Reading an antibody interface on a UPF0102 protein

A histidine, able to both stack and hydrogen bond, sits in a loop of our target, UPF0102 protein E6I52_03810 from a Chloroflexota bacterium. Nearby lie a helix and the chain's acidic tail. All structures here are computed, and so is every verdict on binding.

The target: MTGHNISLGHFGELVAETHLVRSGATVLARNYRFQPGEIDLIVEHDDDLVAVEVKTRTELDLETPEEAVTRWKLRRMALGLQTFAAENDMLERHWRLDVVAVDIDLDGNVRRCEHIRDAYDG

The starting antibody Fv: VH: EVQLVESGGGLIQPGGSLRLSCAASGLDLSFYPMHWVRQAPGKGLEWVSVLTILGLTYYADSVKGRFTISRNNSKNTLYLQMNSLRAEDTAIYYCARYKRKGLDSWGQGTLVTVSS VL: DIQMTQSPSSVSASVGDRVTITCRASQGIRKFLAWYQQKPGKAPQLLIYAASSLYSGVPPRFSGSGSGTDFTLTITSLQPEDFASYYCQQDSRSPRMTFGGGTKVEIK

Predicted starting complex, target first:
């Protein structure tokens, strides 16, 4: 923690963003809202347009973060990413949907940050 | 398993119209960009058209203004309406699904012959 | 549009041979290049996507390489079922695509 209270989800998003930037991504948008949903992060990575869903879990959660992402959520993300692309003259870019799973222990330590590339399977 | 089955091909006179269908099973067409690709007898593959997940349509210059791609989601069927047909439109027409940066599922094709 | 020049147009080969097919783009397409195999009377099948990634179920004797403008499909030990036509395809300006002219691999 950076010395002030933030939500678990917000901290997870900061962890995910740090991981992505270290891997060479450029952040284009955070918490992008569209009808009917939102995208946690939109990045450019290797000239691909990437929508990122961040799933954060503590030791108290029984479900793994990546198991919570449904095909309908992924489809909504794909539509939202295409809407972002239209607004930003990026419709000719290749795109993908990624999931970053962040496990945080009860002391606030990051135990796992797993980047699942190209998660859209229809 | 994914299956795509084209139908509606046949013999037509120049200037005529024809509608091709591509019935899908094992996938929801609305989740993927769907393409038409054609192959003239003894020739190579030629991209024709795509319908994106947003419903945007794109066409090869050779068919733009004459062909229309569409789908019916309740029937899980892709269509290609072909108008003002020319002899050079003679080909086997394939429908194909775009996934993993390629056309990973193809139908077996339907033959369109445009001849006097 | 981006033109794809594929060579050779045909190659005669024997079982066990190494076959190399090239594809050149008229401008840079980075890694957005796929390879397809088409047997006579059949629909094409995806072999390689993203220049070098093997599609599921494709035997490891197939490999793809290249980026930018110059790309290669290699078959390291030709088998009887590999006698077919091969096509490259680019889609660097998604969702539009173009195909190469094809290469026919024939039995010698």

H: and L: mark the binder's heavy and light chains, each numbered sequentially; unprefixed residues are the target's. The best design so far is the incumbent.

Is a mutant with tryptophan in place of H:Phe31 and threonine in place of L:Pro95 better, worse or the same?

Prediction: Better. The larger ring keeps phenylalanine's contacts with Arg71, Trp72, Arg75 and Gly122 and adds packing on Tyr120. Threonine reaches Glu92, where proline had no steady contact. Either may help, and both carry forward.

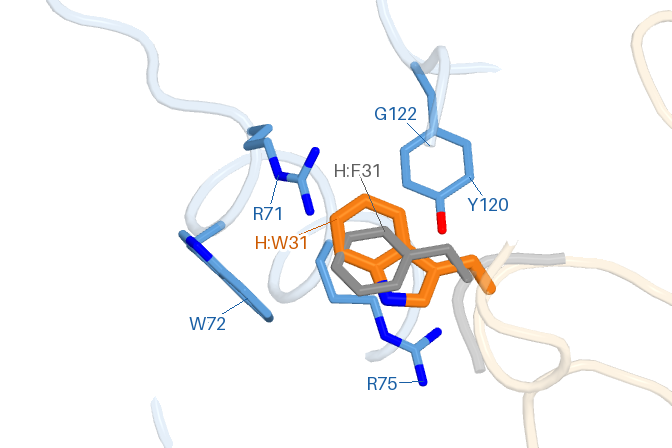
Tryptophan in place of H:Phe31 near Trp72, Arg75 and Tyr120, with old side chains gray, new ones orange and the target blue. The close-ups each come from a single predicted structure, whose polar contacts are dashed; a bond that most other predictions lack is treated as absent in the text.

Does binding improve with proline in place of H:Trp31, valine for H:Tyr58, tyrosine for L:Phe32 and lysine for L:Arg93?

Prediction: No, it declines sharply. The complex cannot be modelled reliably. Proline lacks tryptophan's broad surface, a plausible cause, though four changes share suspicion.

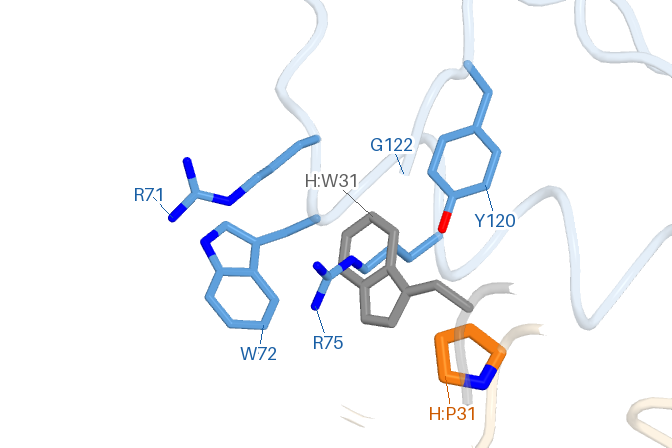
Proline in place of H:Trp31, with Trp72, Arg75 and Tyr120.

Say we put lysine in place of L:Arg93 and leucine in place of L:Ser94. Gain, loss or no real change?

Prediction: No real change. Lysine touches Glu92 without arginine's salt bridge. Leucine trades serine's side-chain hydrogen bonds for more packing along the Glu92–His94 loop. These effects may cancel; the incumbent stays.

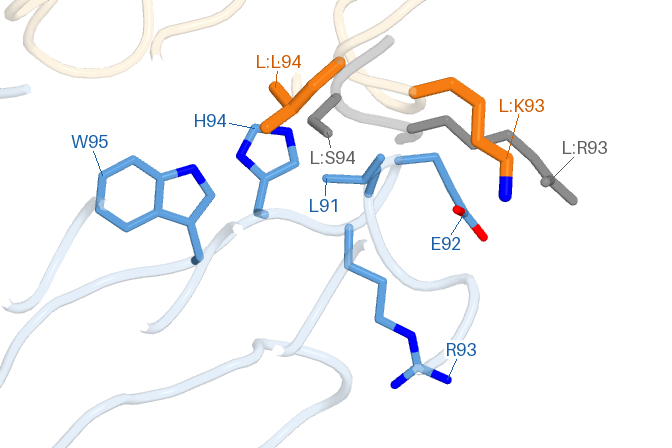
Leucine in place of L:Ser94 and lysine for L:Arg93, beside Glu92, Arg93 and His94.

How does leucine in place of both H:Ile53 and L:Ser94 compare: better, worse or the same?

Prediction: Better. H:Leu53 keeps hydrophobic contact with Ala78 and Leu79 but leaves Gln82 and Trp95. L:Leu94 lies against Arg93 and His94, preserving the backbone hydrogen bond to Glu92. The contacts do not clearly explain the gain. Both leucines stay.

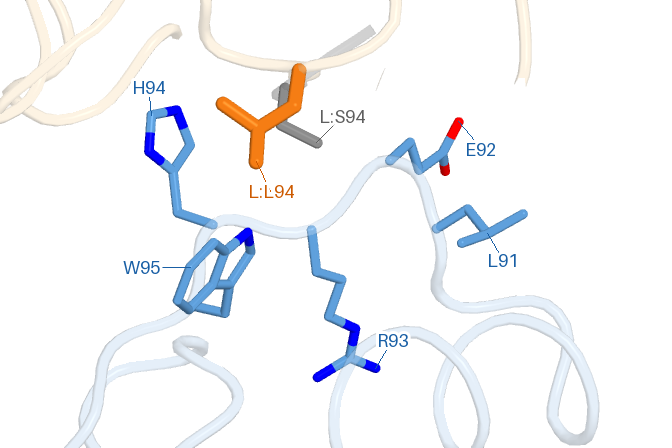
Leucine in place of L:Ser94, beside Glu92, Arg93 and His94.

Would arginine in place of both H:Ser30 and H:Leu54 improve binding?

Prediction: No, it declines. Serine's hydrogen bonds to Arg75 vanish, and H:Trp31 slips off Arg71 and Trp72. H:Arg54 meets Gln82 as leucine did. Extra positive charge may suit this arginine-bearing helix poorly, but neither change is tested alone.

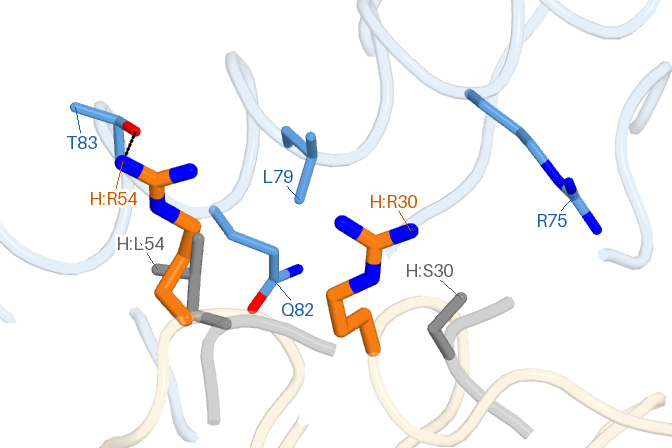
Arginine in place of H:Leu54 and H:Ser30, near Arg75 and Gln82.

Suppose we put aspartate in place of H:Trp31, leucine for H:Tyr98, glutamine for H:Lys101 and serine for L:Phe32. Gain, loss or neither?

Prediction: A large loss. No dependable pose emerges. The rings that rested against Arg75 and His94 are gone together, so lost packing is a reasonable guess.

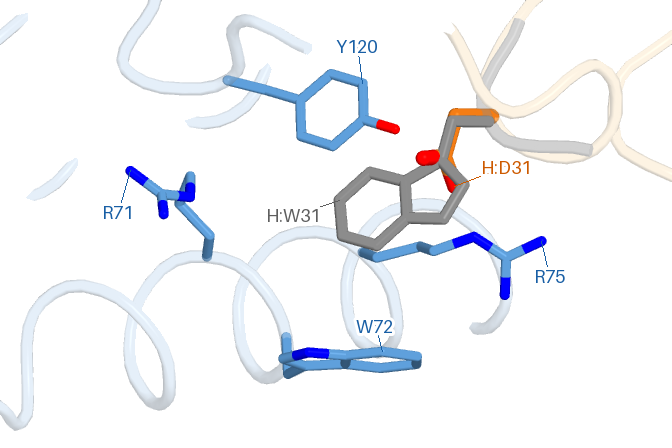
Aspartate in place of H:Trp31, laid onto the earlier design's pose beside Trp72 and Arg75.

Are we better off, worse off or level with asparagine in place of L:Asp91, proline for L:Leu94 and asparagine for L:Thr95?

Prediction: Worse. Proline still touches Arg93, but the backbone bond to Glu92 disappears, perhaps because proline has no amide hydrogen to donate. L:Asn91 loses the backbone bond to His94, and L:Asn95 only grazes Glu92.

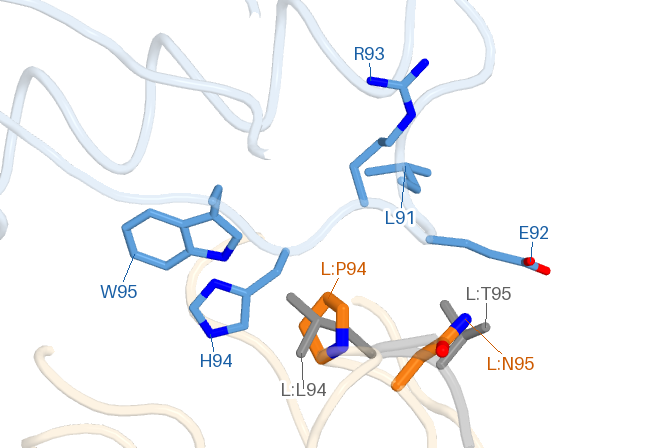
Proline in place of L:Leu94 and asparagine for L:Thr95, beside Glu92, Arg93 and His94.

Is binding improved by tryptophan in place of H:Tyr98 and valine in place of L:Thr95?

Prediction: No, it falls steeply. Tyrosine brushed His94; tryptophan brushes Gly122 instead. Valine meets Glu92 as threonine did, and H:Leu53 leaves Ala78. These modest shifts do not explain so large a drop.

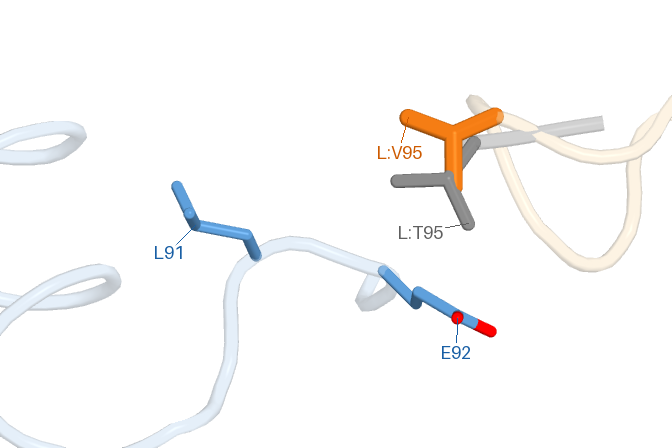
Valine in place of L:Thr95, near Leu91 and Glu92.

Say we combine tyrosine in place of H:Ser30 with valine in place of L:Thr95. Gain, loss or no real change?

Prediction: A large loss. Tyrosine covers Trp72 and Arg75 but gives up serine's side-chain hydrogen bond. H:Leu53 loses Ala78 and Leu79, and H:Arg71 approaches the like-charged Arg75. Valine still touches Glu92, yet its presence in two steep declines suggests that threonine's hydroxyl matters.

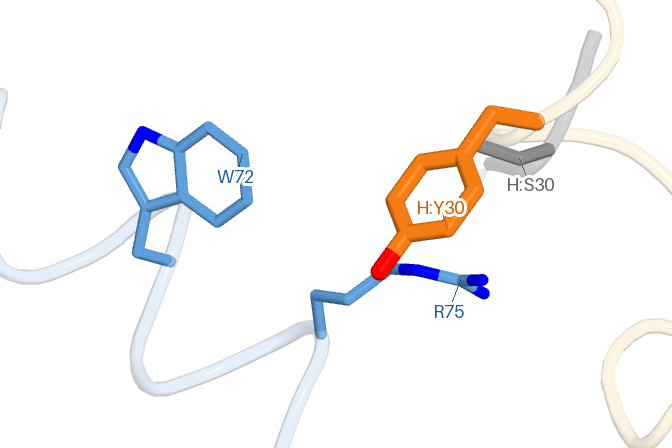
Tyrosine in place of H:Ser30, beside Trp72 and Arg75.

What about threonine in place of H:Ser30 and H:Tyr32, with tyrosine in place of H:Leu53 and L:Ser92: better, worse or the same?

Prediction: Worse. Neither threonine holds its predecessor's partner, Arg75 or Gly122. H:Tyr53 meets Gln82 and Trp95 instead of Ala78 and Leu79, perhaps too bulky for leucine's spot. L:Tyr92 makes only glancing contact.

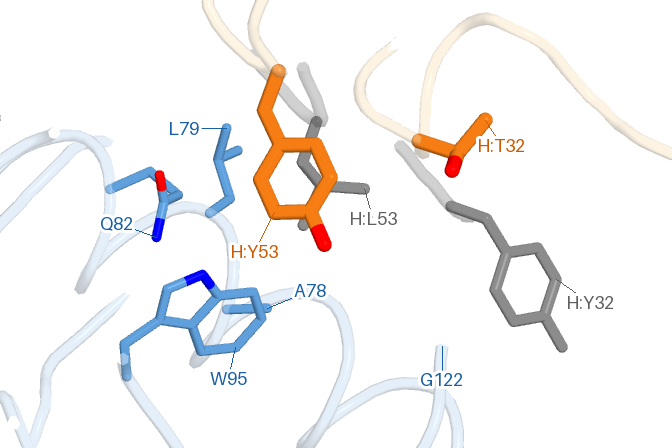
Tyrosine in place of H:Leu53 and threonine for H:Tyr32, with Leu79, Gln82, Trp95 and Gly122.

Does binding improve with leucine in place of H:Pro33, arginine for H:Lys99 and valine for L:Ser92?

Prediction: Yes, it improves. Arginine keeps lysine's salt bridge to Asp121. H:Leu33, like proline, has no steady partner here, and valine skims Glu92 and His94 as serine did. The contacts leave the gain unexplained. All three carry forward.

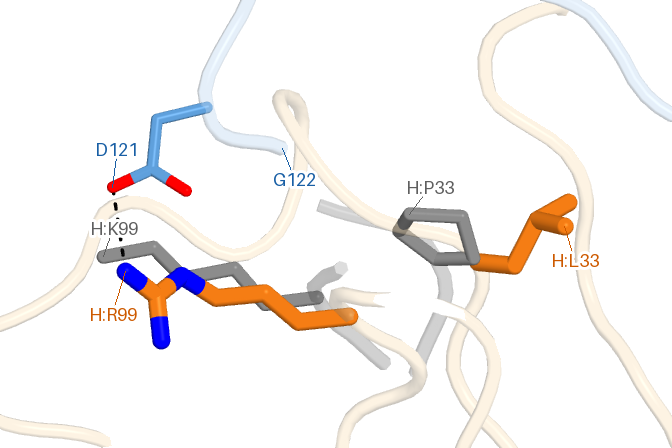
Arginine in place of H:Lys99 and leucine for H:Pro33, with Asp121 and Gly122.

Say we put arginine in place of H:Ser30, phenylalanine for H:Thr52, asparagine for L:Asp91 and lysine for L:Arg93. Gain, loss or neither?

Prediction: Gain. Phenylalanine finds hydrophobic Leu91, which threonine did not hold. Asparagine keeps the backbone bond to His94 and adds packing. That added contact may outweigh losing the hydrogen bond to Arg75 and the salt bridge to Glu92. All four stay, including three seen earlier in mutants that brought no gain, so context seems to matter.

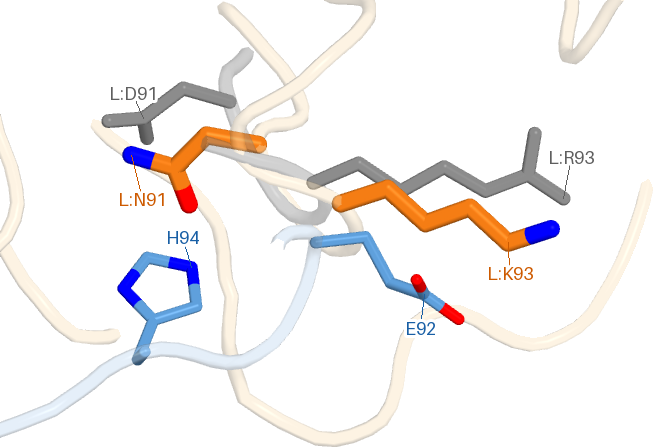
Lysine in place of L:Arg93 and asparagine for L:Asp91, beside Glu92 and His94.

Is a mutant with arginine in place of H:Phe52, alanine for H:Leu53 and asparagine for H:Tyr98 better, worse or the same?

Prediction: Far worse. The pose becomes too uncertain to read. The former side chains covered Leu91, Leu79, Gln82 and His94, and charged or smaller replacements probably cannot supply that packing.

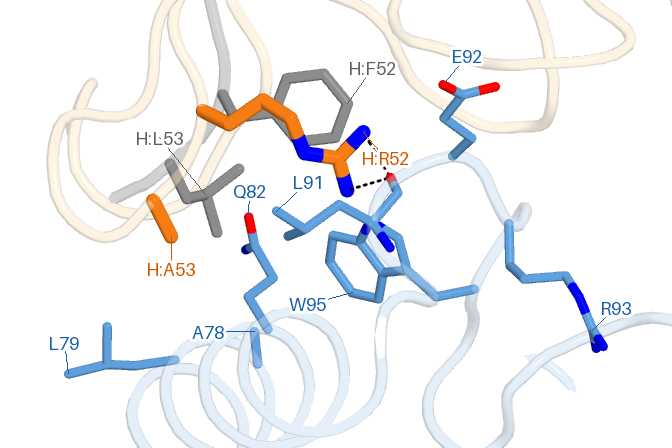
Arginine in place of H:Phe52 and alanine for H:Leu53, near Leu79, Gln82 and Leu91.

Does binding improve with aspartate in place of H:Leu33, isoleucine for H:Leu56 and leucine for L:Val92?

Prediction: No, it is on a par. H:Leu33 by now rests on Trp95; aspartate instead hydrogen bonds to Trp95 and Gln82, possibly an even trade. Isoleucine keeps the contact with Leu91, and L:Leu92 remains peripheral. The incumbent stands.

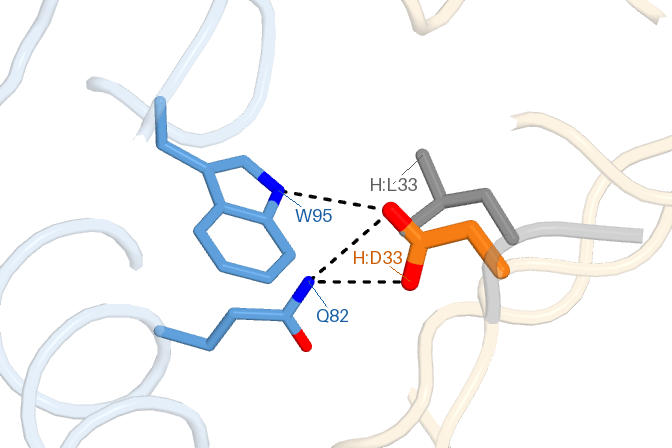
Aspartate in place of H:Leu33, beside Gln82 and Trp95.

The best design is therefore the mutant that introduced H:Phe52, with a confidently modelled interface and predicted binding far better than the start.

Its sequence: VH: EVQLVESGGGLIQPGGSLRLSCAASGLDLRWYLMHWVRQAPGKGLEWVSVLFLLGLTYYADSVKGRFTISRNNSKNTLYLQMNSLRAEDTAIYYCARYRRKGLDSWGQGTLVTVSS VL: DIQMTQSPSSVSASVGDRVTITCRASQGIRKFLAWYQQKPGKAPQLLIYAASSLYSGVPPRFSGSGSGTDFTLTITSLQPEDFASYYCQQNVKLTRMTFGGGTKVEIK

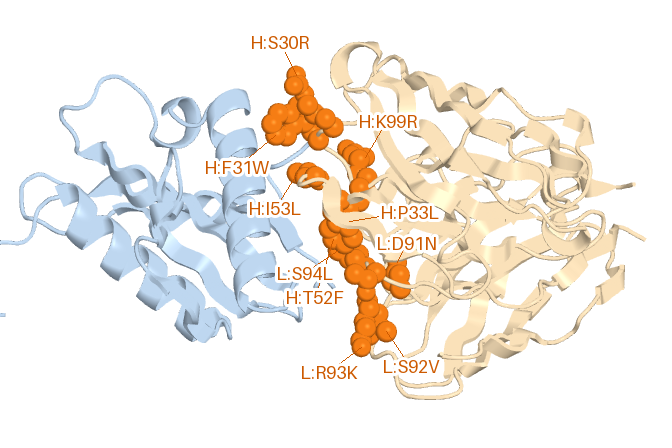
The whole final complex, target pale blue and binder pale orange, with side chains that differ from the start as orange spheres.

What does this target want? The predictions favor a large aromatic at H:31 against Arg75, Leu79 and the tail, with H:Tyr32 beside it. They favor hydrophobic side chains at H:52, H:53, H:54 and H:56 over Leu79, Gln82 and Leu91, and positive charges at H:99, H:101 and L:30 facing Asp121, Asp48 and Asp47. Around His94 they favor H:Tyr98, L:Phe32 and backbone hydrogen bonds from L:91 to His94 and L:94 to Glu92, with threonine at L:95.

They disfavor stripping out the aromatic rings, proline at H:31 or L:94, and valine at L:95, although each warning rests on changes made in combination.